A binder at this site on a histidine kinase from Oceanospirillum faces a mixed chemical problem: proline, methionine and isoleucine side chains lie among charged groups, and covering the former risks stripping water from the latter. The binder here is a nanobody, numbered sequentially along its chain. All structures and effects on binding are computed predictions, not measurements.

Target: MEPIFVPDSEQVRRWLNEGSTTNFVCEHCDGLHLTDLQQLDGVLDSRIFVESDHLYITSELEIRPTALLPMTIELSRMNVAFPHIKLFLEVTDESLPKLIIMDTLHTRAGVSFSQFRHFLLTTMETTRQLVTDCQEMGILTYPDQGESEEDDESESVSLH

Starting nanobody: EVQLVESGGGVVQPGRSLRLSCAASGFTLSKSSMHWVRQAPGKGLEWIGNIIGSSLINYNPSLKSLVTISRDDSTNTLYLQMNSLRAEDTAIYYCAKAKYFDDYGDDPDALDYWGKGTLVTVSS

Co-folded model of the target and the binder:
Amino acid sequence: MEPIFVPDSEQVRRWLNEGSTTNFVCEHCDGLHLTDLQQLDGVLDSRIFVESDHLYITSELEIRPTALLPMTIELSRMNVAFPHIKLFLEVTDESLPKLIIMDTLHTRAGVSFSQFRHFLLTTMETTRQLVTDCQEMGILTYPDQGESEEDDESESVSLH
Amino acid sequence: EVQLVESGGGVVQPGRSLRLSCAASGFTLSKSSMHWVRQAPGKGLEWIGNIIGSSLINYNPSLKSLVTISRDDSTNTLYLQMNSLRAEDTAIYYCAKAKYFDDYGDDPDALDYWGKGTLVTVSS
Repeated sequence: MEPIFVPDSEQVRRWLNEGSTTNFVCEHCDGLHLTDLQQLDGVLDSRIFVESDHLYITSELEIRPTALLPMTIELSRMNVAFPHIKLFLEVTDESLPKLIIMDTLHTRAGVSFSQFRHFLLTTMETTRQLVTDCQEMGILTYPDQGESEEDDESESVSLH
Repeated sequence: EVQLVESGGGVVQPGRSLRLSCAASGFTLSKSSMHWVRQAPGKGLEWIGNIIGSSLINYNPSLKSLVTISRDDSTNTLYLQMNSLRAEDTAIYYCAKAKYFDDYGDDPDALDYWGKGTLVTVSS
């Protein structure tokens, strides 16, 4: 049978590489970035964080400020529809609102590569569906609208 | 392609109730801002109300006591229940889809896709 571990970040990264899931680390942030999710239109960030007794995947979608109220009302039903996912809004003074998609795997009892990979792929598939849903609803901010008279490189304000 | 087909109109007596249907195809109602609008003979468009996502429903205040908007996600069908109908409720009734999920205002000019409408005539 496969070995079972309480994985640290290095073990998780080995498992990502073993499964050919493209990832990277960055100098100024924690966690392991998931390239395939970050490349989706409307996704600001997607990372795995590894703690001593669990790991979790978060994806951050920047939403139009006018979508904040309708999304606040809709989130309860969306969370029921995707019961393994936690959806919530993050509002700060410094940035546009974000929709956060989060999933957690408890690891204290040990997990195998196959268990981690199943969690990873299931979470990634659900995240892709939610991003697609948000794109169809028209609530995401991203630079491809064509009605903007400003160039994103010259006019956009980086919020990170 | 987005299509909206209203049905359930016809001639009804004053005081009766009527339920209109709007069958939607090419998109999912629960991801949309959906509206009912009517136009009485010789009059402008009058916004009736909307349903956004699963549970956000708004009504024209002057019609709120007379109408109920609902949805059946299994058939992708929008409904308008109208009660205690009066002669002034005679109109063509339209369902319409806004461009964005977060279009929750009452301006019919902001609506992108319209059905052909269904005529309701309230007469004795």

The starting design is the first template, and any variant that improves on the template replaces it. Its CDR1 sets K31 against target D133, E136 and M137, while CDR2 follows the target helix from P70 to R77. CDR3 places F101 between these two patches.

Round 1 introduces F101→G + D102→G, and the modelled interface deteriorates. In the template, F101 contacts target P70, M71, E74, M137 and I139, while D102 forms a salt bridge with target R64 and a hydrogen bond with T66. Glycine removes both side chains, and the variant has no reliable pose in which to weigh the losses.

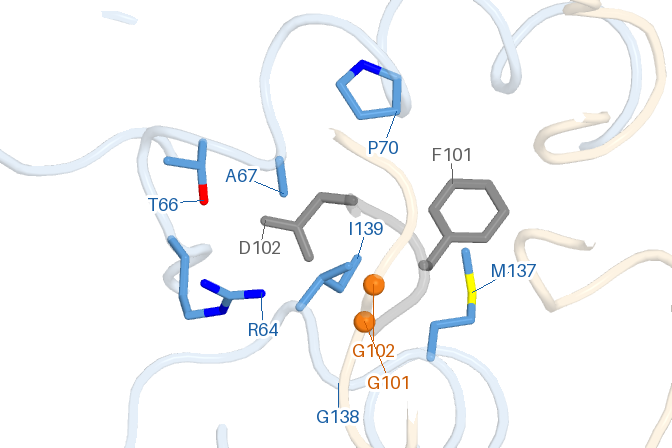
F101→G + D102→G overlaid on the earlier pose, with old side chains gray, new ones orange and target residues, including R64, P70 and M137, blue. Only one of the repeated predictions is pictured each time, with dashes for its possible hydrogen bonds; some don't hold up in repeat predictions, and the text doesn't count them.

In round 2, S54→K + D102→H is predicted to diminish binding. Binder S54 had hydrogen-bonded to target E74 and rested against R77. The new geometry is uncertain, but lysine may bring positive charge near R77, and histidine lacks the negative charge that paired with R64.

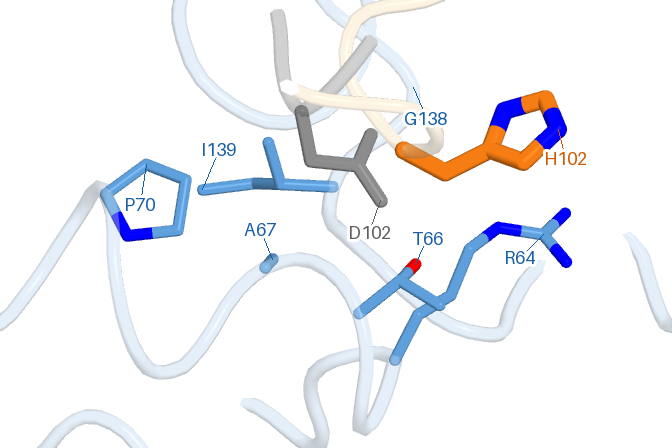
D102→H beside target R64, T66 and A67.

Round 3 tests K31→L, and the modelled interface improves greatly. Lysine had formed salt bridges with target D133 and E136; leucine instead packs against both and keeps the contact with M137. The pose shifts, and binder T28 gains a backbone hydrogen bond to E136. Exposed salt bridges often barely repay the cost of shedding water, so a nonpolar cover may serve this patch better. L31 enters the template.

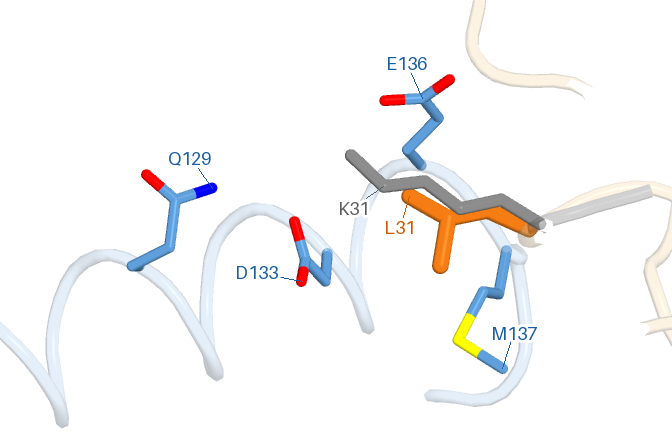
K31→L with target D133, E136 and M137.

With L31→K + M34→L in round 4, predicted binding diminishes. The salt bridges return and the T28 hydrogen bond disappears; new contacts from binder I52, L56 and D102 do not compensate. Neither residue at position 34 steadily touches the target, which points to the lysine, although an effect within the nanobody remains possible.

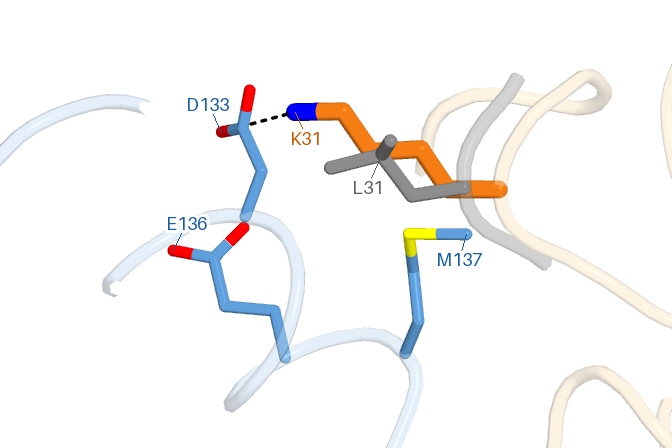
L31→K facing target D133, E136 and M137.

Round 5 pairs S55→M + F101→T, and the modelled interface deteriorates sharply. Binder S55 had only grazed target I73, whereas F101 had spanned a largely nonpolar patch. Small, polar threonine is the likelier cause, though the variant cannot be placed with confidence.

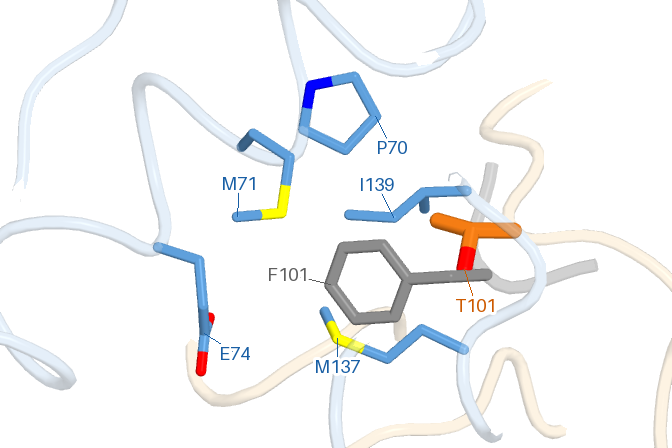
F101→T superimposed on the earlier pose, near target P70, M71 and M137.

L31→K + F101→M, in round 6, is expected to diminish binding severely. No dependable pose emerges. Flexible methionine may be a poor substitute for a flat ring, but the accompanying mutation also undoes the gain at position 31.

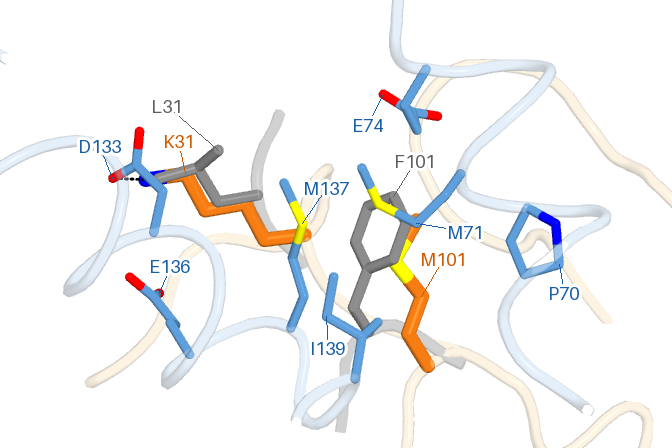
L31→K + F101→M among target P70, M71, D133 and M137.

Round 7 brings L31→K + S54→W and a steep fall in predicted binding. Besides the loss of leucine, a bulky indole replaces the hydroxyl that bonded to target E74. Crowding is plausible, but the placement is too uncertain to show it.

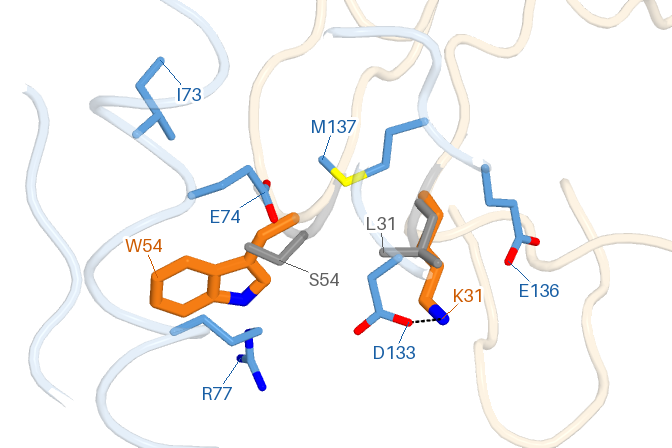
L31→K + S54→W with target E74, R77, D133 and E136.

In round 8, Y104→D leaves the modelled interface essentially unchanged. Tyrosine had leaned on target P70, while aspartate finds no steady partner, suggesting that this contact contributes little. The template keeps Y104.

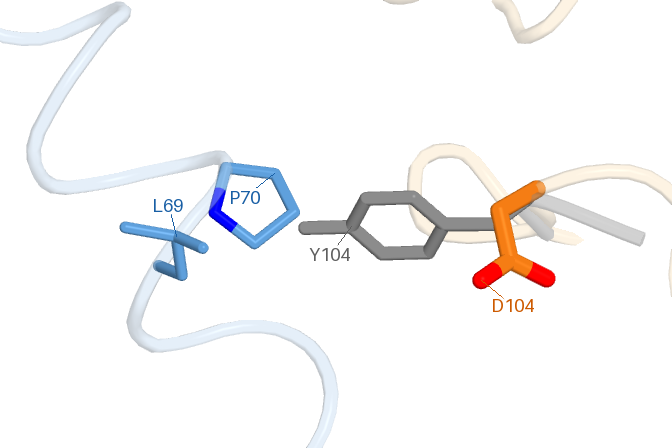
Y104→D near target L69 and P70.

Round 9 applies S30→K + G53→N, and the modelled interface deteriorates markedly. Both original residues had only brushed target E74. N53 now hydrogen-bonds to it, but the pose moves and binder S54 loses its bonds to the same glutamate. K30 also lies close to target R77, so repulsion may add to the cost.

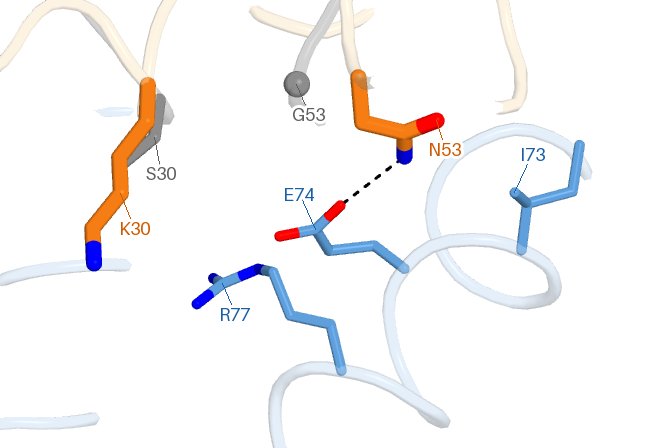
S30→K + G53→N alongside target I73, E74 and R77.

For round 10, L31→N + S54→Y is predicted to diminish binding. Asparagine keeps leucine's packing partners and adds hydrogen bonds to target D133 and E136. Tyrosine retains the backbone bond to target E74 but loses serine's side-chain bond, while binder S55 gains a backbone bond there. The added polar contacts apparently fail to replace what leucine and serine supplied.

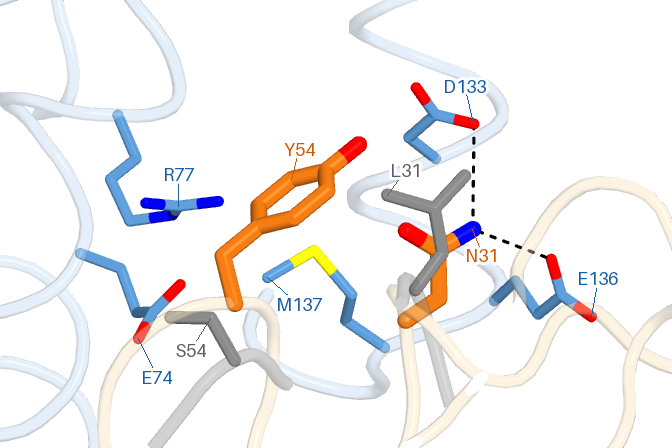
L31→N + S54→Y with target E74, R77, D133 and E136.

Round 11 combines S30→E + L56→W, which is predicted to boost binding. In the template, leucine reached only target I73; tryptophan extends over L69, P70 and I73. E30 makes only glancing contact with target E74 and R77. Broader nonpolar coverage is the likelier explanation, though it is not tested alone. Both mutations pass into the template.

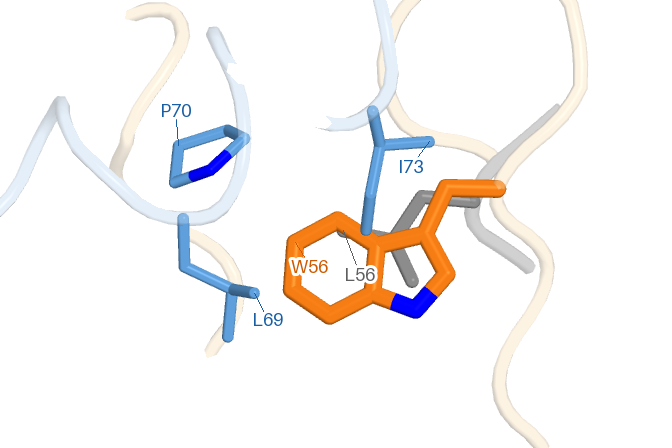
L56→W against target L69, P70 and I73.

Under W56→M + Y100→L in round 12, the modelled interface deteriorates. Methionine meets the same target residues as tryptophan, and leucine, like tyrosine, touches target R64 and G138. Elsewhere, binder T28 loses a hydrogen bond to E136, and S54 its packing with R77. The aromatic rings may provide fuller surfaces or help seat the neighbouring loops.

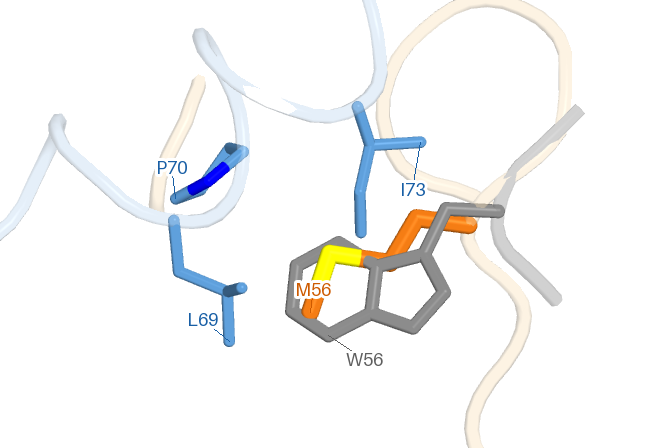
W56→M beside target L69, P70 and I73.

Round 13 tries S55→H + W56→L, and predicted binding drops steeply. H55 makes a backbone hydrogen bond to target E74, which serine had scarcely reached, while leucine holds P70 and I73 but gives up L69. Reduced coverage probably contributes, but these contacts do not explain so large a loss.

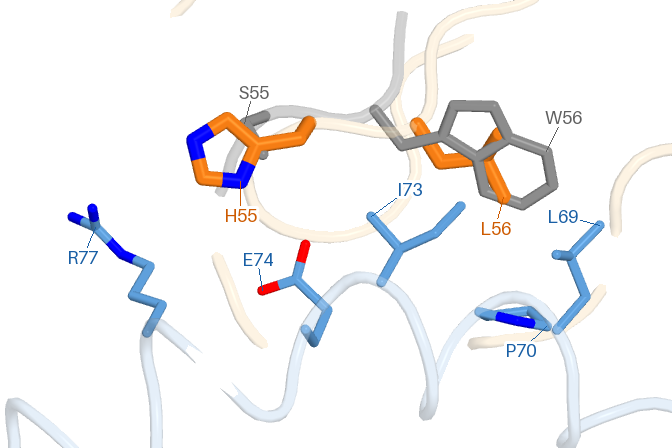
S55→H + W56→L along target L69, P70, I73 and E74.

With E30→S + D103→Y in round 14, the modelled interface improves. Position 30 remains at the fringe of target E74, and neither residue at 103 has a steady target contact. The pose shifts, but the contacts offer no clear reason for the gain. Removing two negative charges may suit a site rich in acidic residues. The template takes both mutations.

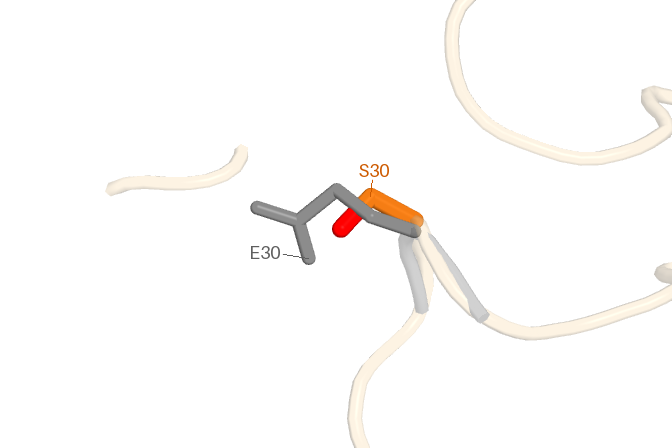
E30→S, with the old binder laid onto the new pose and no target residue near enough to draw.

Round 15 makes S54→Y + F101→L, which is expected to diminish binding. In a shifted pose, leucine keeps the backbone hydrogen bond to target M137 and the packing with M137 and I139, but no longer reaches P70, M71 or E74. Tyrosine again forfeits serine's side-chain bond to E74. Either loss could be responsible.

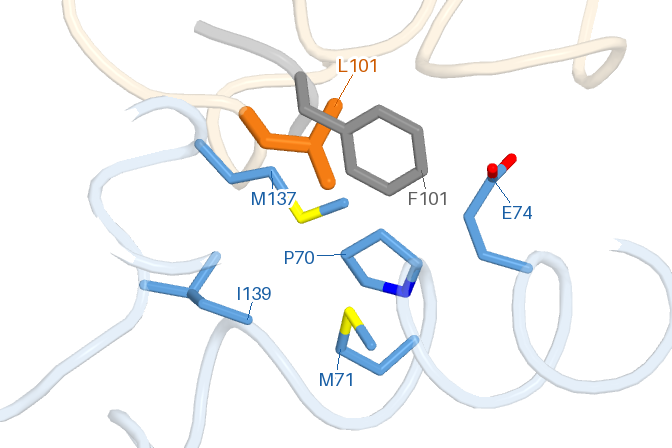
F101→L among target P70, M71, E74, M137 and I139.

The best design is the template from round 14. It carries K31→L + L56→W + D103→Y relative to the start and is predicted to bind far better. Its confidently modelled interface also includes a salt bridge between binder K99 and target D151.

Final nanobody: EVQLVESGGGVVQPGRSLRLSCAASGFTLSLSSMHWVRQAPGKGLEWIGNIIGSSWINYNPSLKSLVTISRDDSTNTLYLQMNSLRAEDTAIYYCAKAKYFDYYGDDPDALDYWGKGTLVTVSS

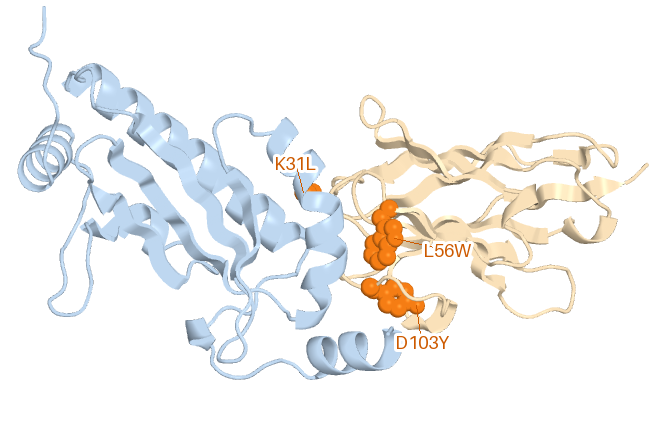
The final complex, with the target pale blue, the binder pale orange and side chains that differ from the start as orange spheres.

The predictions favor nonpolar coverage supported by a few well-placed polar groups. On the binder, that means leucine at 31 against target D133, E136 and M137, tryptophan at 56 over L69, P70 and I73, and phenylalanine at 101 reaching from P70 to M137. They also favor keeping the small hydroxyl of S54 for target E74, the carboxylate of D102 for R64 and T66, and the ring of Y100. Only the preference at 31 is isolated by a single mutation; the others are inferred from pairs.

The changes to avoid, on the same evidence, are lysine at 31, smaller side chains at 56 or 101, bulk at 53 or 54, and positive charge near target R77. An added salt bridge or hydrogen bond is no assurance of better predicted binding here, especially when it comes at the cost of a nonpolar side chain or the S54 bond to E74.